The starting design was a 73-residue helical minibinder, modelled against a thioesterase domain-containing protein from Actinomycetota.

Target sequence: MTDMVTSGLDATLGFDYSTISGDGSVASFEAGAVHHQPYGIVHGGTYCALVESLASVSAAKWLQDKGLPASVVGVNNSTDFLKAVRSGRVTGRAVPIHRGRSQQLWQVDITDADDRLVAQGRVRLQNLDNRPS

Starting binder: SLFDMTREEALALFRERLAEAVAKGDDALLEVVFYDMLDVFDDDEGIELFLRFLRDLGNDDAVARYRRRVARR

Modelled complex:
Amino acid sequence: MTDMVTSGLDATLGFDYSTISGDGSVASFEAGAVHHQPYGIVHGGTYCALVESLASVSAAKWLQDKGLPASVVGVNNSTDFLKAVRSGRVTGRAVPIHRGRSQQLWQVDITDADDRLVAQGRVRLQNLDNRPS
Amino acid sequence: SLFDMTREEALALFRERLAEAVAKGDDALLEVVFYDMLDVFDDDEGIELFLRFLRDLGNDDAVARYRRRVARR
């Protein structure tokens, strides 16, 4: 699980996981220049990346807790951008909607430092049935 | 979880999920339950149960959509 969040896009965007859980992970980042679109607010793509990361990590952890391969792939990400953010701590929390044998659906709520909802996304994930043993 | 559920427990869970999806207009939840029902009950039975549950909930538009989608195979 930790390997999923210490490299690549998550690492580049500085996503800090405070909780990794099959019941809902929590991650945050400090909004800064790397996250901004040209007019100085957080790019919608940053929110999409955080939504995808939180959903994927949570879904994989849930499978791992069941003794199954912790392997998923996102098949749809639908994220709403609700409020502009320039700076400060941005936090995402994943909540499971359906943790299924074939597919999972996760919601991610993203809040600013004042705990106002700034983005909300849904990710549908396909469990990969490859067994590692 | 669906991994260790009896048939009756799985049916109850899917009814609850579909009722939630219909009440909220949540097409993503319909979709994920559709794929899970096909996995749990195989394609033929899963499709029949899924459409029956939607029909019982009065969502004729979703019944028509999924029926057309299945027919295109």
């Amino acid at each position: 699980m930790t390997d999923m969040v210490t490299s690549g896009l998550d690492a580049t965007l500085g996503f800090d996981y405070s909780t990794i859980s099959g019941d809902g992970s929590v991650a945050s980042f400090e909004a800064g220049a790397v996250h901004h679109q040209p007019y100085g607010i957080v790019h919608g793509g940053t929110y999409c990346a955080l939504v995808e990361s939180l959903a994927s990590v949570s879904a994989a952890k849930w499978l791992q807790d069941k003794g199954l391969p912790a392997s998923v792939v996102g098949v749809n990400n639908s994220t709403d951008f609700l409020k502009a953010v320039r700076s400060g701590r941005v936090t995402g929390r994943a909540v499971p909607i359906h943790r299924g044998r074939s597919q999972q659906l996760w919601q991610v709520d993203i809040t600013d430092a004042d705990d106002r909802l700034v983005a909300q996304g849904r990710v549908r994930l396909q469990n990969l049935d490859n067994r590692p043993s | 979880s669906l991994f260790d559920m009896t048939r009756e427990e799985a049916l109850a869970l899917f009814r609850e999920r579909l009722a939630e999806a219909v009440a909220k207009g949540d097409d993503a939840l319909l979709e994920v339950v559709f794929y899970d029902m096909l996995d749990v009950f195989d394609d033929d039975e899963g499709i029949e149960l899924f459409l029956r549950f939607l029909r019982d909930l009065g969502n004729d538009d979703a019944v028509a959509r999924y029926r057309r989608r299945v027919a295109r195979r």

The binder laid its second helix across the target's strands and the loop running from G100 to S102. Binder residues A28, L29 and V32 gathered around target L105, while binder D36 hydrogen-bonded to target H98 and the backbone of R101, S102 and Q103. The binder's D26 and D39 formed salt bridges with target R122 and R101, respectively. Near the N-terminus, binder F3 rested against target W62, L68 and R101.

All structures and outcomes here were computed, with nothing measured in a lab. A script chose each candidate's substitutions and applied them to the parent sequence, meaning the best design so far.

## Candidate 1: Y35E

Y35E weakened the modelled interaction and was not kept. Both side chains lay against target Q103 from the second helix, so the contacts alone did not explain the difference.

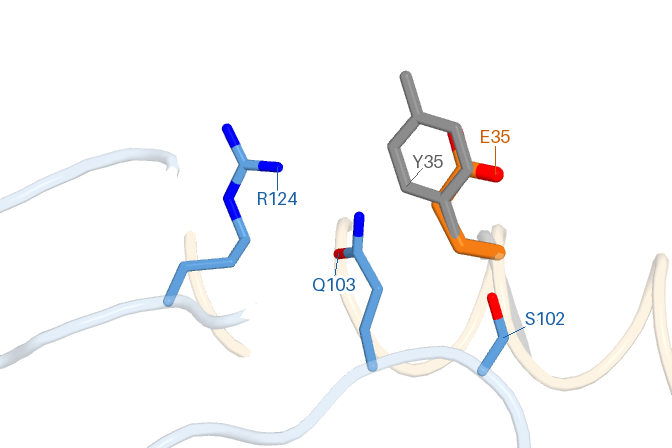
Y35E beside target S102, Q103 and R124, with the old side chain in gray, the new one in orange and target residues in blue. Dashes in these pictures mark polar contacts in a single prediction; some don't hold up in repeat predictions, and the text doesn't count them.

## Candidate 2: S1D, L2I, D43E

Together, S1D, L2I and D43E gave a better predicted binder, which became the parent sequence. In the N-terminal loop, S1 had only grazed the target, whereas D1 formed a salt bridge with the positively charged target K66. I2 kept leucine's contact with target G100 and also reached R101. Position 43, in the third helix, made no lasting contact either way. The N-terminus seems the likelier source of the gain, although no substitution was tested alone.

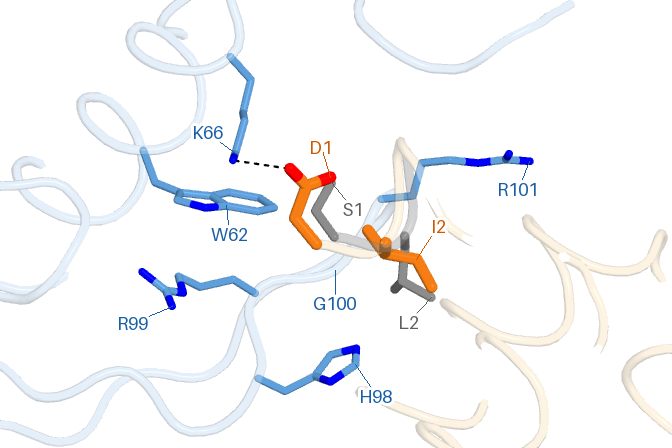
S1D and L2I with target W62, K66, G100 and R101.

## Candidate 3: A10Y, F14Y

The first-helix pair A10Y and F14Y was computed to be favorable, and both were carried forward. Alanine had made no stable target contact, but the longer Y10 hydrogen-bonded to target R101. Position 14 only brushed target H98 with either ring. The new hydrogen bond offers a plausible explanation, without excluding a contribution from Y14.

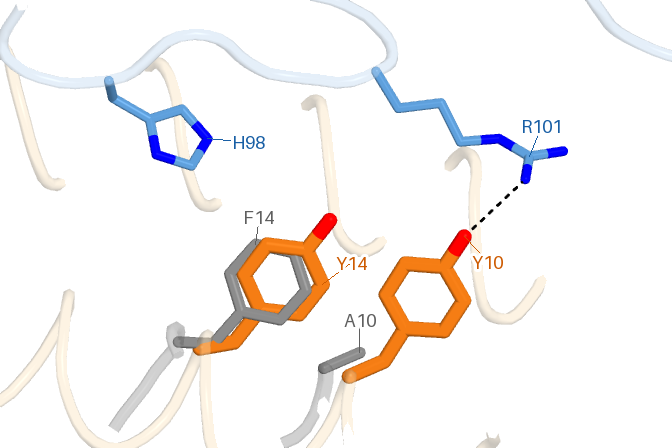
A10Y and F14Y with target H98 and R101.

## Candidate 4: F3L, Y10V

With F3L and Y10V, the modelled interaction became much weaker, and the parent sequence stayed. F3 had touched target W62, K66, L68, R101 and P132, of which leucine retained only L68 and R101. Valine could not replace the hydrogen bond from Y10 to target R101, and binder D39 lost its salt bridge to that arginine too. The smaller side chains probably left this patch poorly covered.

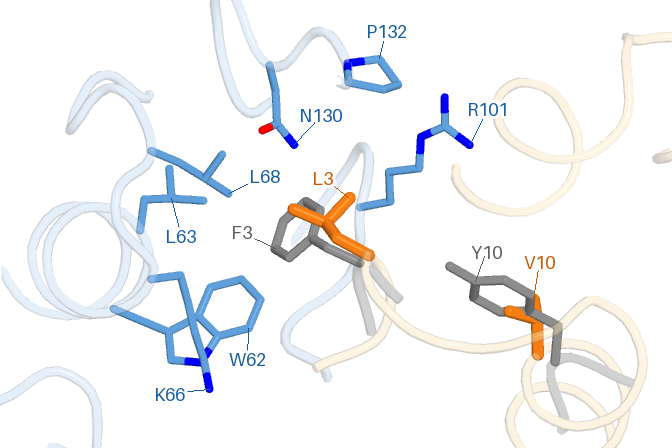
F3L and Y10V with target W62, K66, L68, R101 and P132.

## Candidate 5: Y10K

Y10K alone made a poorer predicted binder and was dropped. It replaced the hydrogen bond to target R101 with a positive charge close to that arginine. The lost bond, repulsion between like charges, or both could account for the decline.

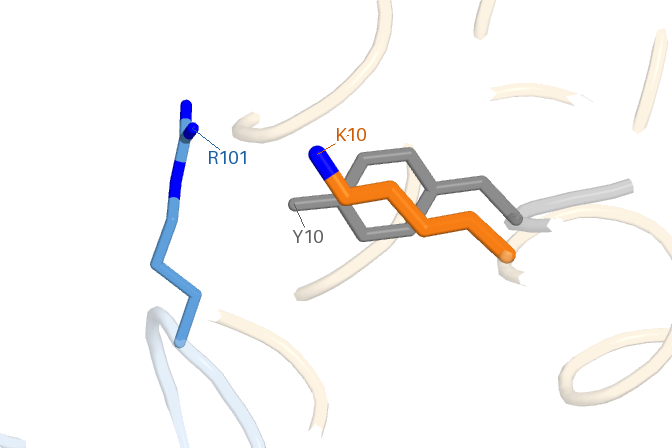
Y10K beside target R101.

## Candidate 6: I2W, D36N

Combining I2W with D36N left predicted binding about the same, so neither was adopted. Tryptophan kept the contact with target W62 but traded G100 and R101 for K66 and L68. N36 lost the hydrogen bond to target H98 while preserving those to the backbone of R101, S102 and Q103, and binder Y14 picked up a bond to H98. Backbone hydrogen bonding may therefore matter more than charge at position 36, though gains and losses could have cancelled.

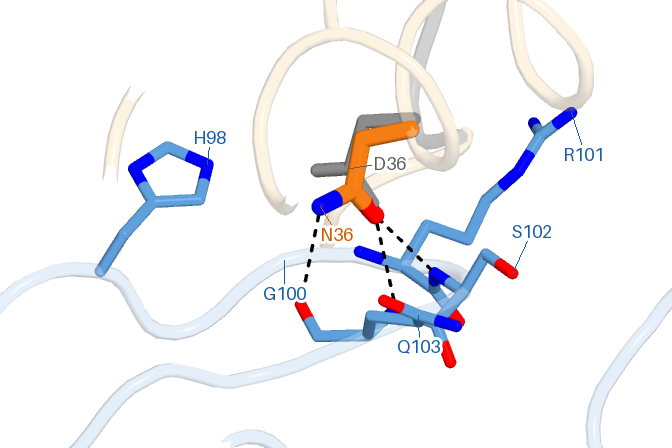
D36N with target H98, G100, R101, S102 and Q103.

## Candidate 7: F3Q, E31H

F3Q with E31H was computed to be strongly unfavorable and was discarded. Q3 held none of phenylalanine's contacts, and the links from binder D1 to target K66 and binder Y10 to target R101 also disappeared. H31 still lay against target R124, as glutamate had. This points toward the loss of the nonpolar ring at position 3, although E31H may have contributed.

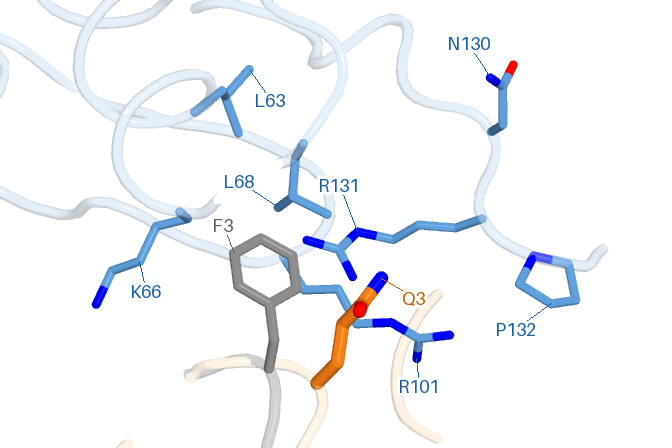
F3Q with target K66, L68, R101 and P132.

## Candidate 8: I2P, R17F, A28E

The combination of I2P, R17F and A28E produced a far poorer predicted binder and went no further. Proline touched target L68 in place of W62, G100 and R101, and neighboring binder D1 lost its salt bridge. In the first helix, F17 stayed against target H98 but could not hydrogen-bond to it. E28 gained a salt bridge with target R122, yet any benefit was apparently outweighed, perhaps because rigid proline reshaped the N-terminal loop.

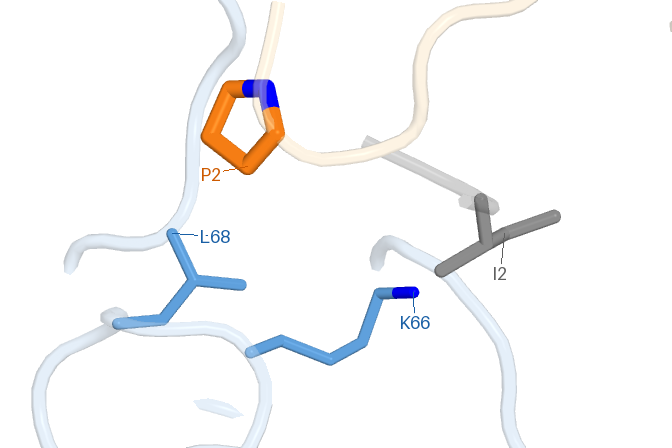
I2P near target K66 and L68, with the old binder laid onto the new pose.

## Candidate 9: Y35S, D39E

After Y35S and D39E, the modelled interaction was essentially unchanged, and the parent sequence was retained. S35 maintained contact with target Q103 and added a hydrogen bond to S102. E39 still touched target S102 but lacked aspartate's salt bridges to R101 and R131. Either these changes offset one another or neither mattered much. Preserving a charge did not preserve its pairings.

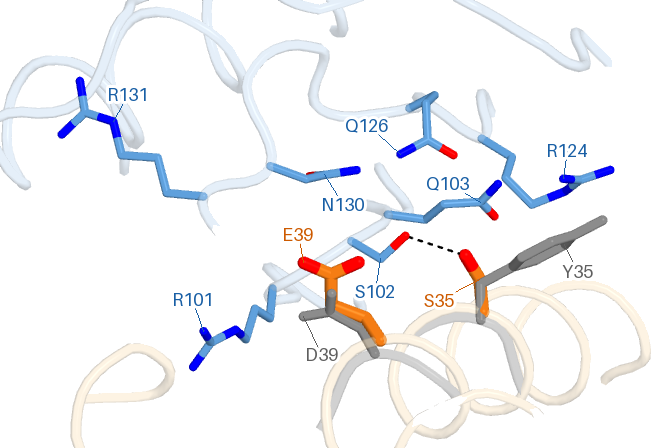
Y35S and D39E with target R101, S102, Q103 and R131.

## Candidate 10: I2K, V32W, D39V

I2K, V32W and D39V together were computed to be highly unfavorable and were rejected. The binder could not be placed reliably, so its new contacts were unknown. In the parent sequence, V32 sat among target H98, Q103, L105 and R124, where tryptophan may be too bulky. The other substitutions added a positive charge and removed a negative one near target R101, which could also have hurt.

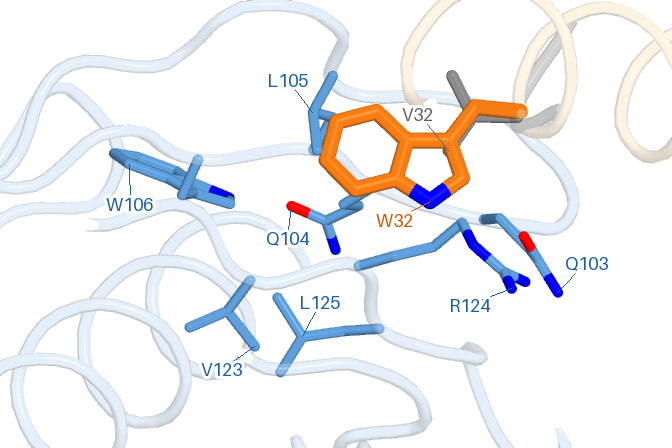
V32W laid onto the earlier design's pose, with target Q103, L105 and R124.

## Candidate 11: R17Q

R17Q made little difference to predicted binding and was not taken up. Arginine had leaned on target H98 and hydrogen-bonded to it, while glutamine scarcely reached it. That contact, however convincing it looked, appeared dispensable in this setting.

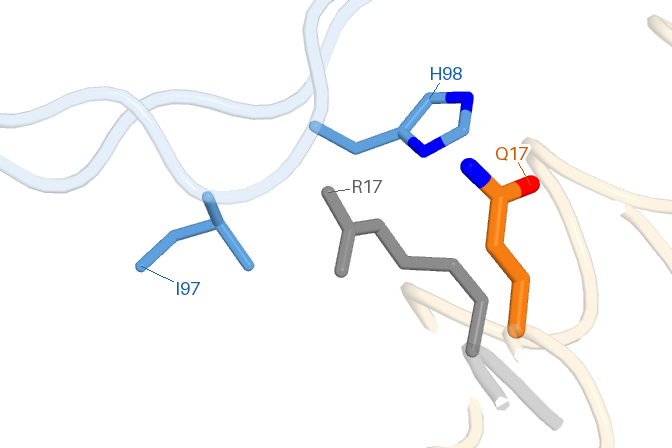
R17Q beside target I97 and H98.

## Candidate 12: D1N, I2Q, D39Q

Introducing D1N, I2Q and D39Q greatly weakened the modelled interaction, leaving the parent sequence in place. Neutral amides at positions 1 and 39 removed the salt bridges to target K66, R101 and R131. The polar Q2 touched target L68 instead of isoleucine's partners. Lost charge complementarity and lost nonpolar packing are both reasonable explanations, and this candidate could not separate them.

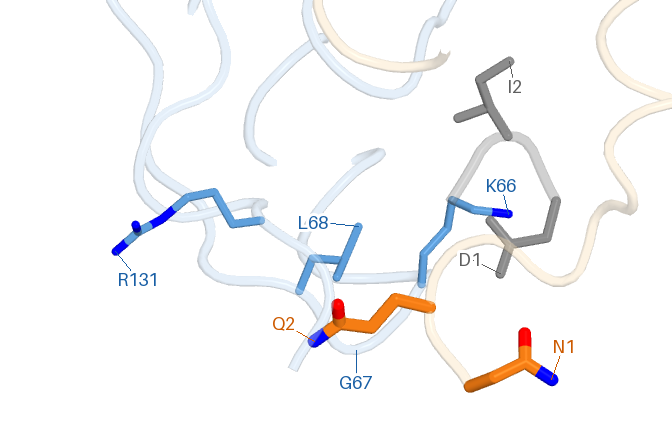
D1N and I2Q near target K66, L68 and R131, with the old binder laid onto the new pose.

## Candidate 13: A28D

A28D strengthened the modelled interaction and entered the parent sequence. Sitting early in the second helix, aspartate preserved alanine's contact with target L105 and added a salt bridge to target R122, already a partner of binder D26. The gain probably came from matching a nearby positive charge without giving up the existing packing.

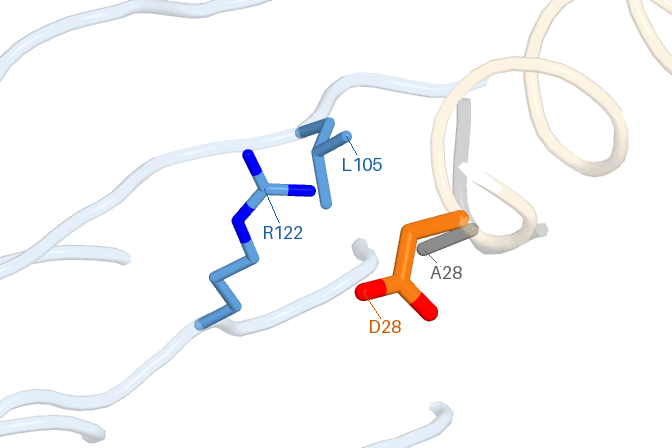
A28D with target L105 and R122.

## Candidate 14: V32G

V32G yielded a poorer predicted binder and was set aside. Valine had filled the space between target H98, Q103, L105 and R124, while glycine made only glancing contacts. Removing the side chain likely left a gap in the middle of the interface, and glycine's flexibility may also have loosened the helix.

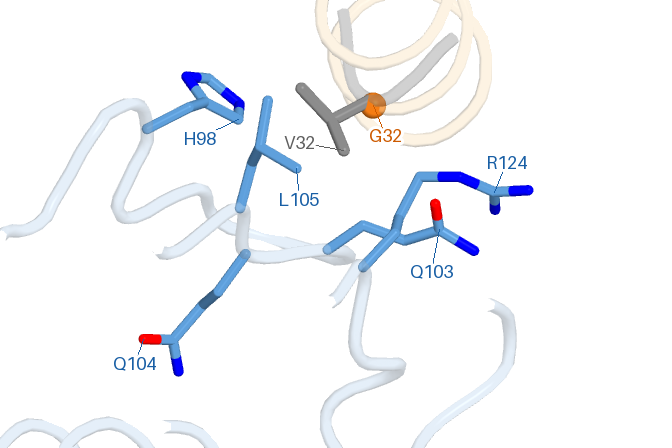
V32G with target H98, Q103, L105 and R124.

## Candidate 15: R17E, D28E

The pairing of R17E and D28E was computed to be unfavorable, and neither was kept. E17 lost arginine's hydrogen bonds to target H98 and the backbone of I97. The longer E28 remained on target L105 but switched its salt bridge from R122 to R124. Since R17Q had been tolerated, that switch is a possible cause, but so is the more drastic charge reversal at position 17.

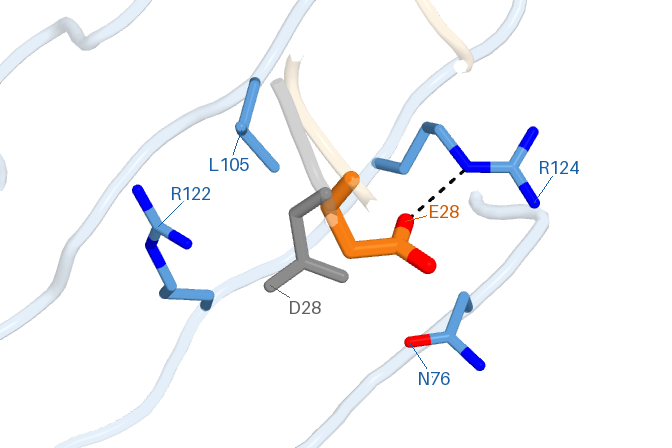
D28E with target L105, R122 and R124.

## Candidate 16: F3Y, R7E, D36F

F3Y, R7E and D36F made a much poorer predicted binder, which was discarded. No trustworthy pose emerged, leaving only the old contacts as clues. Binder R7 had no regular target partner, and F3 lay against target W62, L68 and R101. D36 had hydrogen-bonded to the target backbone from R101 to Q103, which a phenylalanine side chain cannot do. That makes D36F a likely contributor, though its share is unknown.

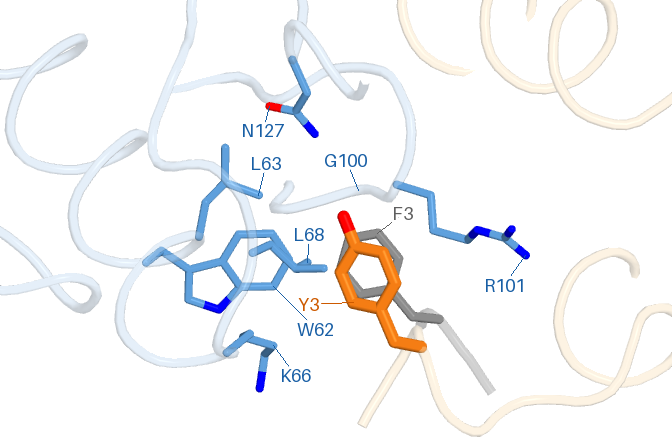
F3Y with target W62, K66, L68 and R101.

## Candidate 17: L29A

With L29A alone, the modelled interaction became far weaker, so leucine stayed. L29 had rested against target H98 from the second helix, whereas alanine merely skimmed target L105. Binder R17 also lost its bond to the backbone of target I97. The penalty was larger than these contacts would suggest, so leucine may also have helped hold the binder's helices in position.

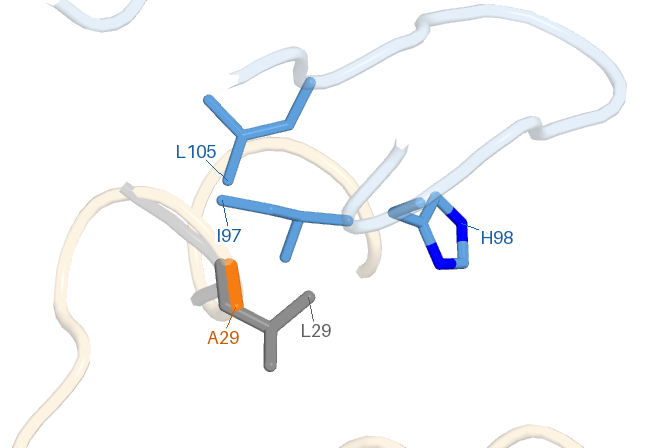
L29A with target I97, H98 and L105.

## Candidate 18: D1P, Y10T, D28N

As a group, D1P, Y10T and D28N were computed to be very unfavorable and were not retained. P1 lost the salt bridge to target K66, and T10 fell short of target R101. N28 still touched target L105 but no longer formed a salt bridge with R122. Each substitution removed a polar link acquired earlier, and the losses plausibly added up.

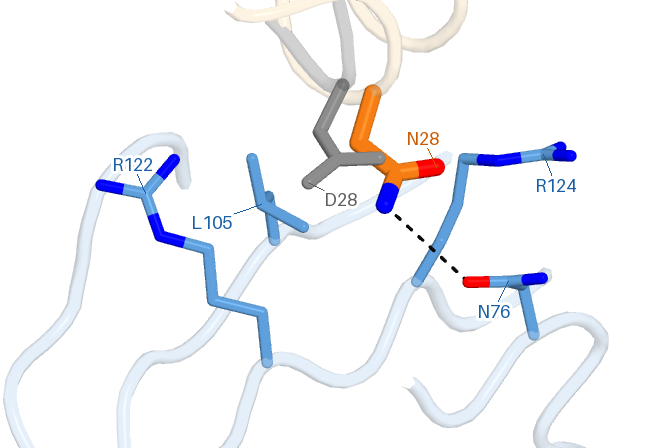
D28N with target L105, R122 and R124.

## Candidate 19: I2L, F3Y

I2L with F3Y sharply weakened the modelled interaction, and the parent sequence stood. L2 kept isoleucine's contacts with target W62 and R101 and added G100. Y3 gained a hydrogen bond to the backbone of target N130 but lost contact with W62. The hydroxyl may have drawn the ring away from its nonpolar seat, although the return to leucine at position 2 could also have mattered.

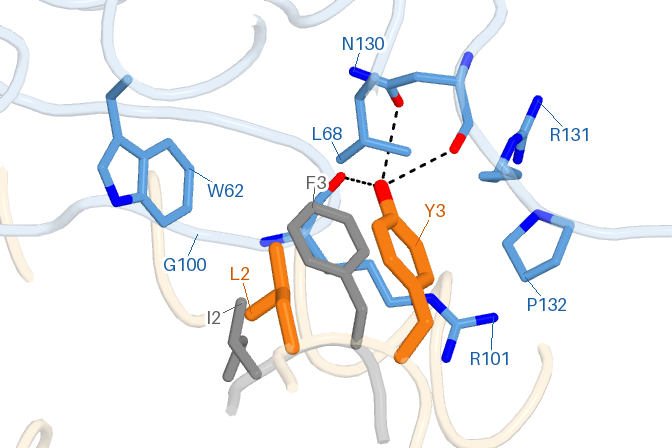
I2L and F3Y with target W62, L68, R101 and N130.

## The final design

The best design overall was candidate 13, a far better predicted binder than the start, with a confidently modelled interface. It carried S1D, L2I, A10Y, F14Y, A28D and D43E.

Final sequence: DIFDMTREEYLALYRERLAEAVAKGDDDLLEVVFYDMLDVFDEDEGIELFLRFLRDLGNDDAVARYRRRVARR

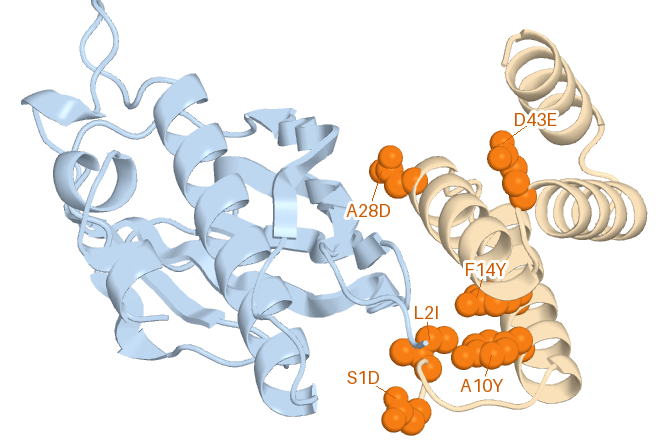
The final complex, with the target in pale blue, the binder in pale orange and side chains that differ from the start as orange spheres.

## What this target wants from a binder

The predictions favored a nonpolar center on the binder's second helix, with leucine at 29 and valine at 32 covering the target surface around H98 and L105. Shrinking either one alone weakened the modelled interaction. At the N-terminus, they favored isoleucine at 2 and phenylalanine at 3 against target W62 and R101. Every candidate that replaced F3 fared much worse, though each carried other substitutions too.

Around this packing, the predictions favored partners for the target's positive charges: aspartate at binder position 28 for R122, aspartate at 1 for K66, and tyrosine at 10 for R101. Of these gains, only A28D was isolated. Binder position 36 appeared to suit a small hydrogen-bond acceptor, aspartate or possibly asparagine, facing the target backbone. There was more freedom at 17, which accepted glutamine, and at 35 and 39, which accepted serine and glutamate together.

The predictions argued against lysine at binder position 10 and glutamate at 35. With less certainty about individual causes, they also argued against bulky rings at 32 or 36, proline or polar residues at 2, and removing several of the binder's salt bridges at once.